Interviewer: What surface of the target does this binder cover?

Designer: The target is a putative cysteine synthase from Sinorhizobium fredii. The 116-residue helical minibinder covers a patch of helices and neighbouring loops, with a mix of hydrophobic side chains, polar groups and exposed backbone. All structures here are computed, and every gain, loss or lack of change is likewise an estimate, not a measurement.

Interviewer: The target sequence is: MLHTTVTQLIGQTPVMSIDVPGRNATLVLKIEKNNPGGSMKDRMARSMVIAALQDGRLPPGGTIVESSSGNTGTGLALAALEFGLRFIAVVDHHAAPDKIRMMRALGAEIRYVEGDFREDEVAVVERQRLAAQLGAQLPGALFMNQSDNPANPEGYTGLVDELVAQLPDGIDAFVGCVGTGGSMTGISQRLKRNNPAVRTIAVEPAGSIVFGKPGHPYYQSGTGTPAGDEVGKVLDYGCIDEGVQVTDTQAFETARYIARRKGLLVGGSTGGAIYKALEFIGAGKLTGTVVTTVADGGEKYLGTIFDEEWMAKRRLLDPAIAAQLDGWLFGKARAA

The starting binder, our first parent sequence, is: SPEELFRQAYRYLLRGRFDEALKRLEEVEKENPDHPRALYNIALVYFWQGNDEKSIETFERAIEVDPSNVLYWAWLAWLLYRTGRPEEARKVLEEALQRFPESERLKYLLERLKEE

Predicted complex (target, then binder):
């Protein structure tokens, strides 16, 4: 089909399988890094903007505001361009310079919060406060508020419809990362409406508070809820069968492993989801068709996850992870 | 029911499937030809499909059916401006401001258009 806009290129992403024949399972990767903004967040960004235009919360030529220097910001910048809107991205000084440059290249206005950045909680709270303030005070502006916006999870229903068409023999489990809860909720609710028996497993960083564990710092970006922040209101715990934690080492070593063994550059949160999916498969807890998403690409992490010095300096390297993954993927069925 | 058709159209809109959304909205219009909510959404879909002339025409119809909704006037004026018809956009905004003199949306748009 010949498309005329960039946001029409969102979705219709391919799937790739990794057979685990000794475990009666196939891991299916939904390749969401292929979206035009480079992540699955393109889907929710389009959804949130369309909803606000349709219901009149945004006027024509209005301004959208959001606290994001990552994938949501890129998705909103693309949507703003298509729909003739301005976009203000509220960031702090921890934002990677290349991520800021990408948003500027797409026409976003950048607003920095000011203050002491020794505390991640303080920066997150101040960014959200400034974004809400700008949305309320600037004429024709609206804070998208992805953590409390029902159009966020709704934007992922098309992803499930694609999966059902691509996997006609069925889906036995979904293993997904949880940040705001938008994708986890939107995907899990629709999968369970199609098949109530599907297993849904939410993966958060060790140190994230989504499932009631004590908070501590972690390096995984774009996922989890750090201590002092609120869990996204869009998260529906009722559609999640199990919440689990993944360490930075497990997530990042798995991302490095998949790059070396499969030629697929995935982001850190994807590494975490793959690690937990394979762990569950290896333990015999999941069989059949197990789906996860490649939420974004590893190209964004060449200076971190894929930089040996960066990993070593933070004590994140662990060669035992590759051995575990080999055992789950290719090992004999010796007792796990 | 009209609410079910709007919900179906909404789901298609969020997936960027504008042709499918339009079909559901047009079905609402067949059952109630002067339904202002349906006209509004049809006009938006025409705009998102790049059919500016049909979008403008449909917003004009929405105003005829319900001239009390300031958002229809704002969209019409903005579309006229964006498609190279700024004098018509100013006329629409000036008429709308007579009806809605306190509208911040209309004041914002008028300011933007005068800056050219």
């Amino acid at each position: 089909m010949l498309h005329t806009t960039v946001t029409q290129l969102i979705g219709q992403t391919p799937v790739m399988s990794i057979d685990v024949p000794g475990r009666n399972a196939t891991l299916v990767l939904k390749i969401e890094k292929n979206n035009p903004g480079g992540s699955m967040k393109d889907r929710m960004a389009r959804s949130m903007v369309i909803a606000a235009l349709q219901d009149g919360r945004l006027p024509p030529g209005g301004t959208i505001v959001e606290s994001s220097s990552g994938n949501t910001g890129t998705g909103l910048a693309l949507a703003a361009l298509e729909f003739g809107l301005r976009f203000i991205a509220v960031v702090d000084h921890h934002a990677a310079p290349d991520k800021i440059r990408m948003m500027r290249a797409l026409g976003a206005e950048i607003r920095y919060v000011e203050g002491d950045f020794r505390e991640d909680e303080v920066a997150v709270v101040e960014r959200q406060r400034l974004a809400a303030q700008l949305g309320a005070q600037l004429p024709g502006a609206l804070f998208m508020n992805q953590s409390d916006n029902p159009a966020n999870p709704e934007g992922y229903t098309g992803l499930v419809d694609e999966l059902v068409a691509q996997l006609p023999d069925g889906i036995d489990a979904f293993v997904g990362c949880v940040g705001t809860g938008g994708s986890m909720t939107g995907i899990s609710q629709r999968l369970k409406r199609n098949n109530p028996a599907v297993r849904t497993i939410a993966v958060e960083p060790a140190g994230s508070i989504v499932f009631g564990k004590p908070g501590h710092p972690y390096y995984q970006s774009g996922t989890g809820t750090p201590a002092g922040d609120e869990v996204g209101k869009v998260l529906d715990y009722g559609c999640i069968d199990e919440g689990v934690q993944v360490t930075d080492t497990q997530a990042f070593e798995t991302a490095r492993y998949i790059a070396r063994r499969k030629g697929l550059l995935v982001g850190g949160s994807t590494g975490g989801a793959i690690y937990k999916a394979l762990e569950f498969i290896g333990a015999g807890k999941l069989t059949g068709t197990v789906v996860t998403t490649v939420a974004d690409g590893g190209e964004k992490y060449l200076g971190t996850i894929f930089d040996e010095e960066w990993m070593a300096k933070r004590r994140l390297l662990d060669p035992a992870i590759a051995a575990q993954l080999d055992g789950w993927l290719f090992g004999k069925a010796r007792a796990a | 029911s009209p609410e079910e058709l709007f919900r179906q159209a909404y789901r298609y809109l969020l997936r960027g499937r504008f042709d499918e959304a339009l079909k559901r909205l047009e079905e609402v219009e067949k059952e109630n030809p002067d339904h202002p909510r349906a006209l509004y959404n049809i006009a938006l879909v025409y705009f998102w499909q790049g059919n500016d002339e049909k979008s403008i025409e449909t917003f004009e119809r929405a105003i005829e059916v319900d001239p009390s909704n300031v958002l229809y006037w704002a969209w019409l004026a903005w579309l006229l401006y964006r498609t190279g018809r700024p004098e018509e956009a100013r006329k629409v905004l000036e008429e709308a401001l007579q009806r809605f003199p306190e509208s911040e949306r209309l004041k914002y748009l008028l300011e933007r258009l005068k800056e050219e």

What happens in the first round, with Q49E?

Designer: It is predicted to be tolerated, with no real change, so the parent sequence stays. Q49, on the binder's third helix, has no steady contact, while E49 makes a backbone hydrogen bond with target T4. That extra bond brings no evident benefit.

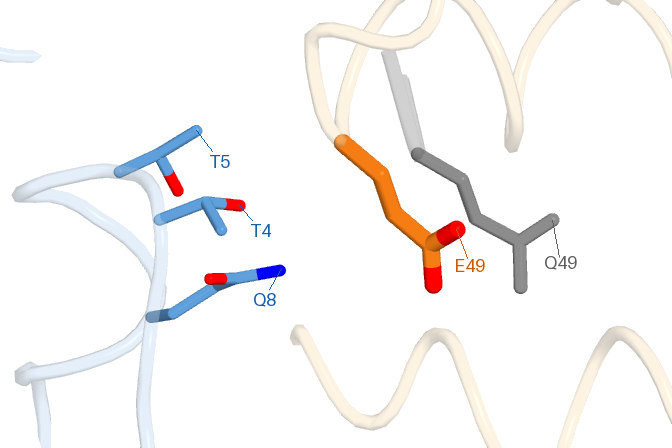
Q49E near target T4, T5 and Q8, with the old side chain gray, the new one orange and target residues blue. Each close-up shows one of several predicted models, with close polar atoms joined by dashes; the text follows the consensus of the predictions, so the two can differ.

Interviewer: What about W48Y+Y108E?

Designer: The pair is predicted to be strongly advantageous and becomes the parent sequence. Binder W48 rests against target I50, L53 and F83. The smaller tyrosine keeps I50 and F83, and exchanges L53 for contact and a hydrogen bond with target Q54. On the binder's seventh helix, Y108 gives up a hydrogen bond to the backbone of target G61, and E108 lies against target P139. Either substitution, or both, could explain the gain.

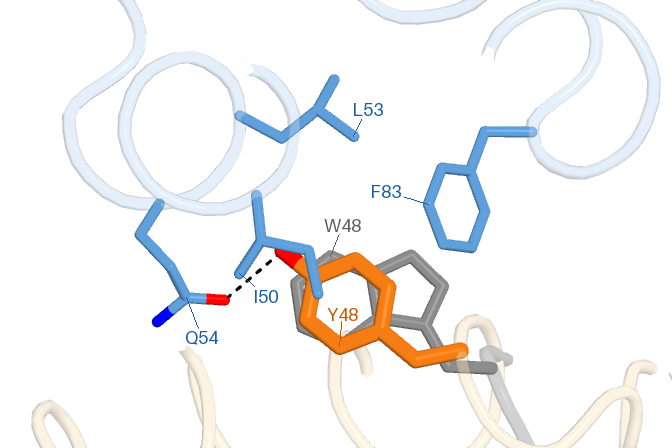
W48Y beside target I50, L53, Q54 and F83.

Interviewer: How does Y48W+Q49E fare?

Designer: It is predicted to be slightly damaging and is dropped. Tryptophan still touches target I50, Q54 and F83 but loses the hydrogen bond to Q54, while binder position 49 keeps its backbone bond with target T4. Binder R11 also comes near the like-charged target R190 and R193. Since restoring tryptophan costs so little here, Y108E may account for part of the earlier gain.

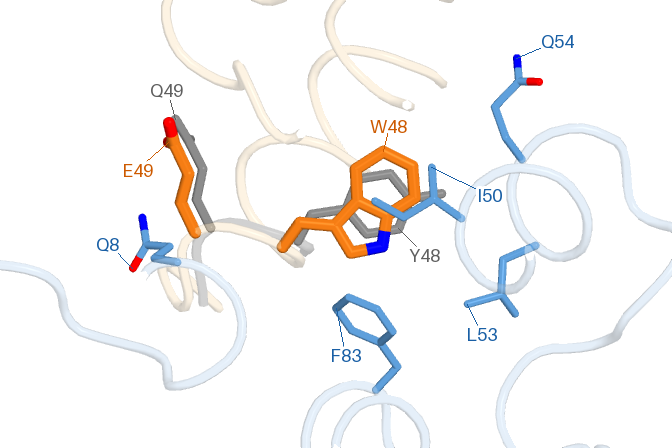
Y48W+Q49E with target Q8, I50, L53, Q54 and F83.

Interviewer: And L13M+E29V?

Designer: This round is predicted to be slightly advantageous, so both carry forward. On the binder's first helix, methionine meets target Q54 just as leucine does. Position 29, on the second helix, has no lasting contact in either form. The contacts don't explain the improvement.

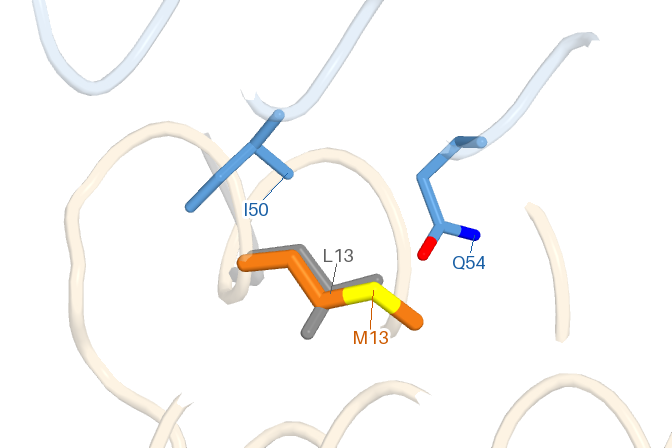
L13M next to target I50 and Q54.

Interviewer: What comes of L14H+W75V?

Designer: The combination is predicted to be severely damaging, and the parent sequence stands. Binder L14 nestles among target S47, I50, A51 and E154, whereas the more polar histidine keeps only S47, with a hydrogen bond. On the binder's fifth helix, W75 covers target L53 and P60, while the much smaller valine meets G56 and P59 instead. The binder shifts, and its R15 loses contacts with target R46, T157 and G158. Lost hydrophobic fit is a plausible cause, though neither substitution can be blamed alone.

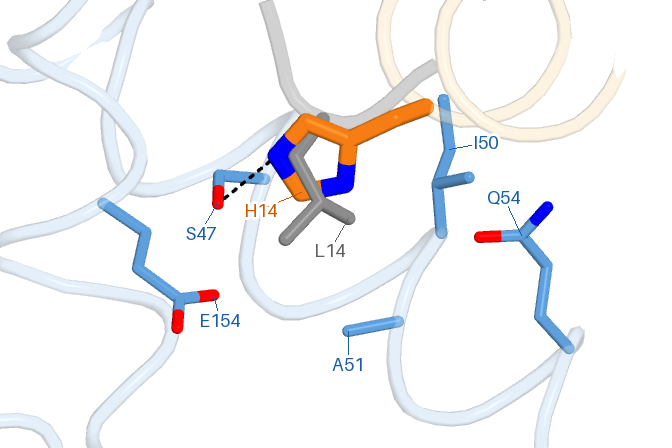
L14H among target S47, I50, A51, Q54 and E154.

Interviewer: What does R7E+L113R do?

Designer: It is predicted to be neutral and is not kept. Neither binder position holds a contact with the target, before or after. Elsewhere, binder R105 moves its hydrogen bond from the backbone of target G56 to that of P60, and other contacts come and go without net effect.

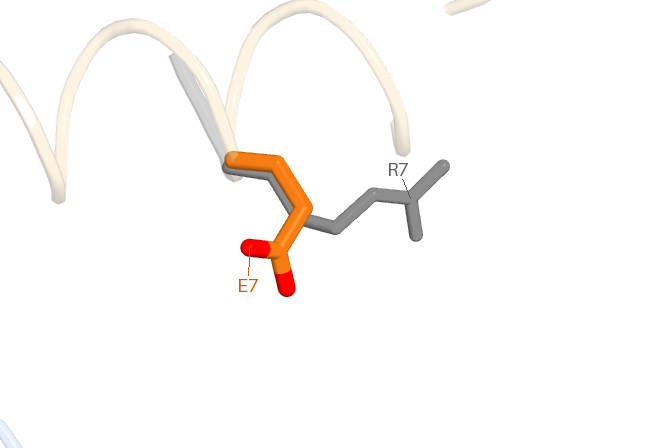
R7E, with no target residue close enough to draw.

Interviewer: And R7E by itself?

Designer: Alone, it is predicted to be slightly advantageous and joins the parent sequence. The charge reverses, but neither side chain steadily touches the target, so contacts offer no explanation. Comparison with the previous round suggests that L113R offsets this small benefit.

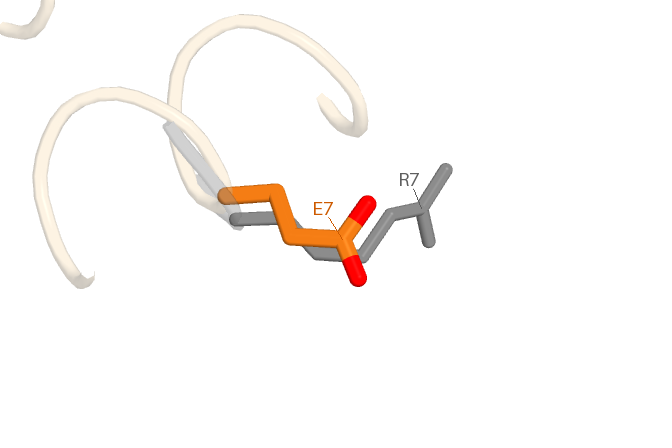
R7E on the binder, with no target residue within drawing range.

Interviewer: How about Q49N?

Designer: It is predicted to be tolerated but no better, so glutamine stays. The shorter asparagine trades a backbone hydrogen bond with target T4 for hydrogen bonding with target Q8. One polar arrangement seems about as useful as the other.

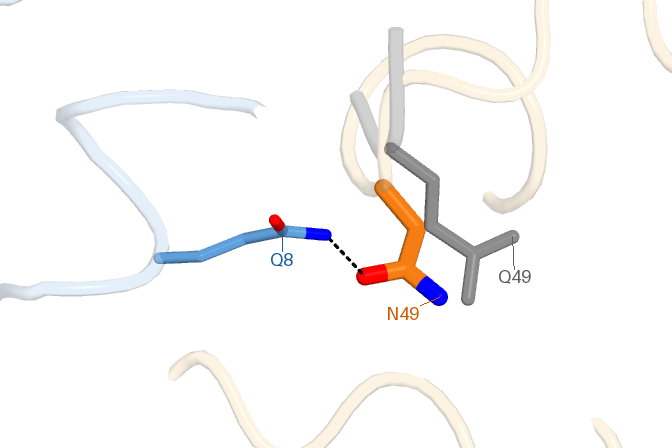
Q49N beside target Q8.

Interviewer: What is the effect of V70A?

Designer: Essentially none is predicted, and the parent sequence is unchanged. Neither valine nor alanine at this position on the binder's fifth helix engages the target, which may be why trimming it matters so little.

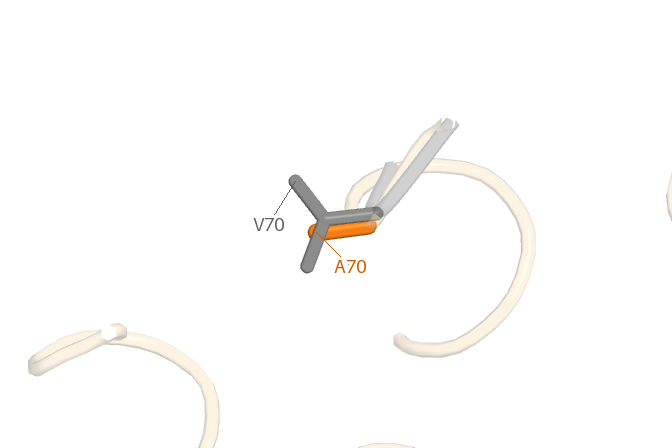
V70A, with no target residue near enough to show.

Interviewer: What does Q49E do in the current parent sequence?

Designer: Again it is predicted to be neutral and is left out. Glutamine and glutamate both make the backbone hydrogen bond with target T4, and the added negative charge finds no salt-bridge partner.

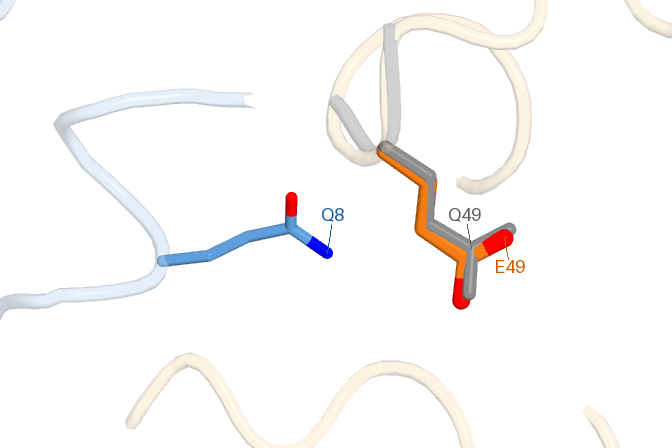
Q49E alongside target Q8.

Interviewer: And L109Y?

Designer: Tyrosine is predicted to be tolerated without benefit, so leucine remains. Binder L109 has no steady contact, while the longer tyrosine hydrogen-bonds to the backbone of target P60. However, binder R105 and R112 lose their bonds to the backbone of target G56 and G61, respectively. The changes along this loop may cancel out.

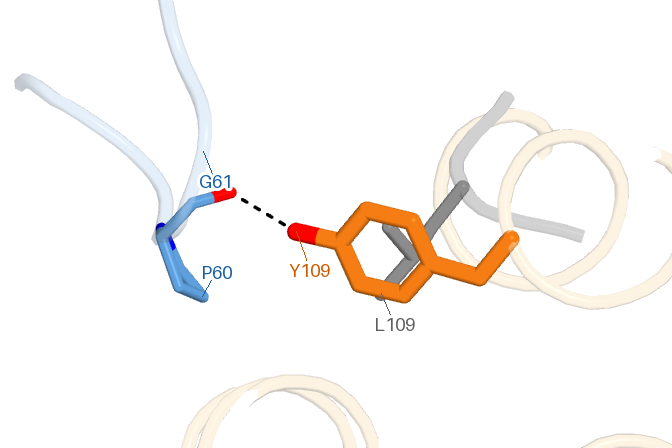
L109Y near target P60 and G61.

Interviewer: How does L5R+Y48F turn out?

Designer: Together they are predicted to be slightly advantageous, and both are kept. Binder position 5 makes no steady contact either way. Without the hydroxyl, binder F48 gives up target Q54 and sits against I50, L53 and F83, a hydrophobic group well suited to a plain aromatic ring. Binder Y40 gains hydrogen bonds to the backbone of target L53 and Q54, while binder M13 loses touch with Q54. The hydrogen bond from Y48 therefore looks dispensable, although the gain can't be assigned to Y48F alone.

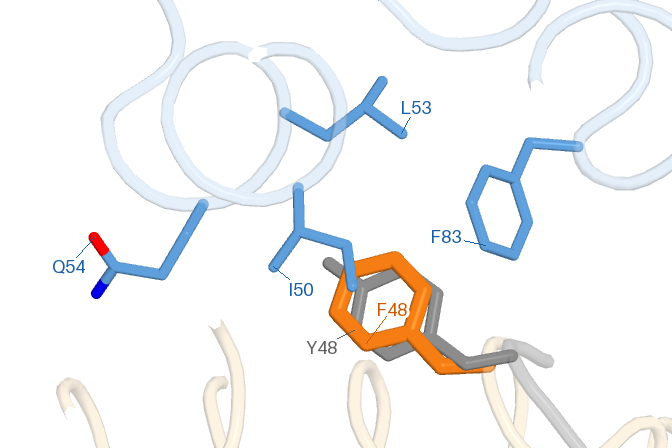
Y48F with target I50, L53, Q54 and F83.

Interviewer: What about L14M+F48R+R112Q?

Designer: That set is predicted to be strongly damaging and is discarded. Binder M14 keeps target S47 and I50 and adds a backbone hydrogen bond with R46, but loses A51 and E154. Binder R48 leaves target I50 and L53, retaining F83 while forming a hydrogen bond with T7 and a salt bridge with E82. Binder Q112 only grazes target G61, losing arginine's hydrogen bond there along with its unfavorable closeness to target R86. Binder R15 again loses target R46 and G158. The new polar contacts probably cannot replace the hydrophobic ones, but the individual effects aren't separable.

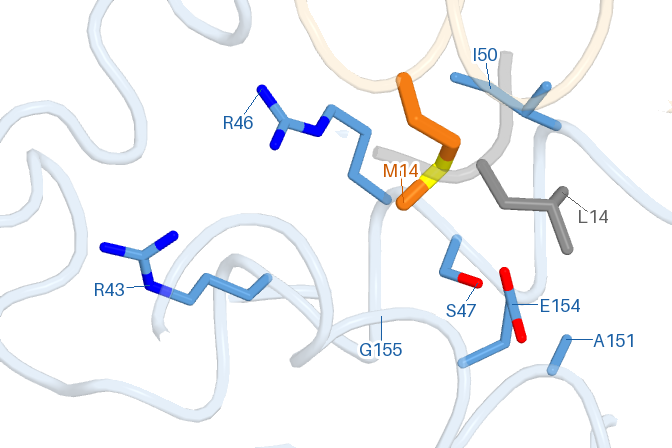
L14M amid target R43, R46, S47, I50, A151, E154 and G155.

Interviewer: And Q49F+R82Y?

Designer: The pair is predicted to be tolerated, with no clear gain, and is not adopted. Binder Q49 only brushes target T4, T5 and Q8, while F49 makes a backbone hydrogen bond with Q8. Binder R82 skims target G84, whereas tyrosine settles against it and bonds to the backbone of target E82. Meanwhile binder R11 loses its salt bridge with target E154, which may offset those additions.

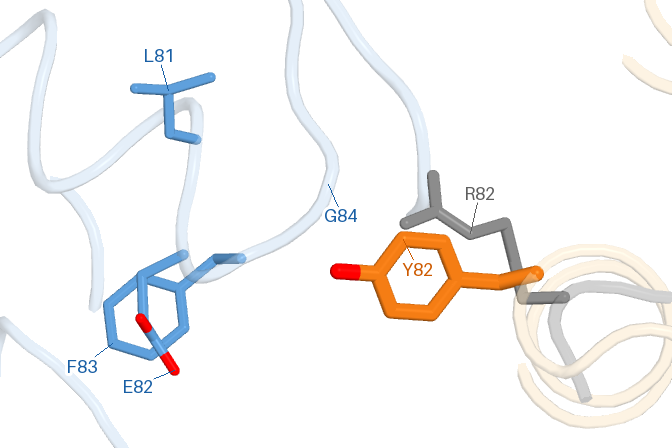
R82Y beside target L81, E82, F83 and G84.

Interviewer: Which design comes out best overall?

Designer: The one carrying L5R+R7E+L13M+E29V+W48F+Y108E, predicted to be far better than the start, with a confidently modelled interface. Its sequence is: SPEERFEQAYRYMLRGRFDEALKRLEEVVKENPDHPRALYNIALVYFFQGNDEKSIETFERAIEVDPSNVLYWAWLAWLLYRTGRPEEARKVLEEALQRFPESERLKELLERLKEE

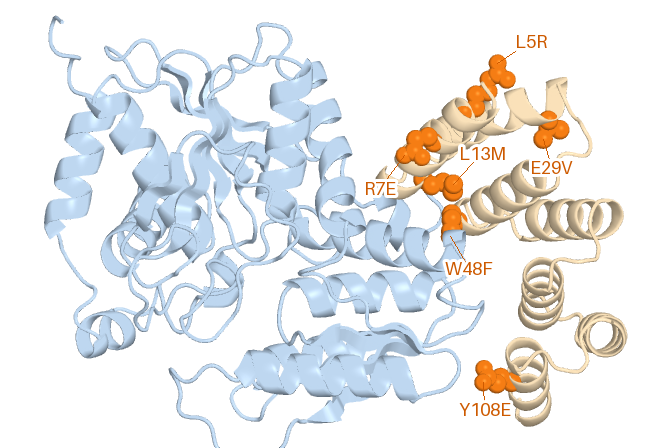
The final complex, with the target pale blue, the binder pale orange and side chains that differ from the start as orange spheres.

Interviewer: What does this target want from a binder?

Designer: The predictions favor hydrophobic cover over target I50, A51, L53, P60 and F83. On the binder, that means leucine at 14, an aromatic ring at 48, preferably phenylalanine or tyrosine, and tryptophans at 75 and 78 against the target's P60 loop. Glutamate at 108 accompanies the largest gain. These preferences are inferred from combined substitutions, or from contacts alone for W78.

Around that center, the modelled interface is polar. Binder R11 and R15 pair with target E154 and D161, binder Y40 and N41 hydrogen-bond around target Q54, and binder R105 and R112 reach the loop backbone.

The predictions argue against combinations that replace binder L14 while shrinking W75 or putting a charge at 48. Extra hydrogen bonds from binder positions 49, 82 and 109 are tolerated, but bring no predicted advantage.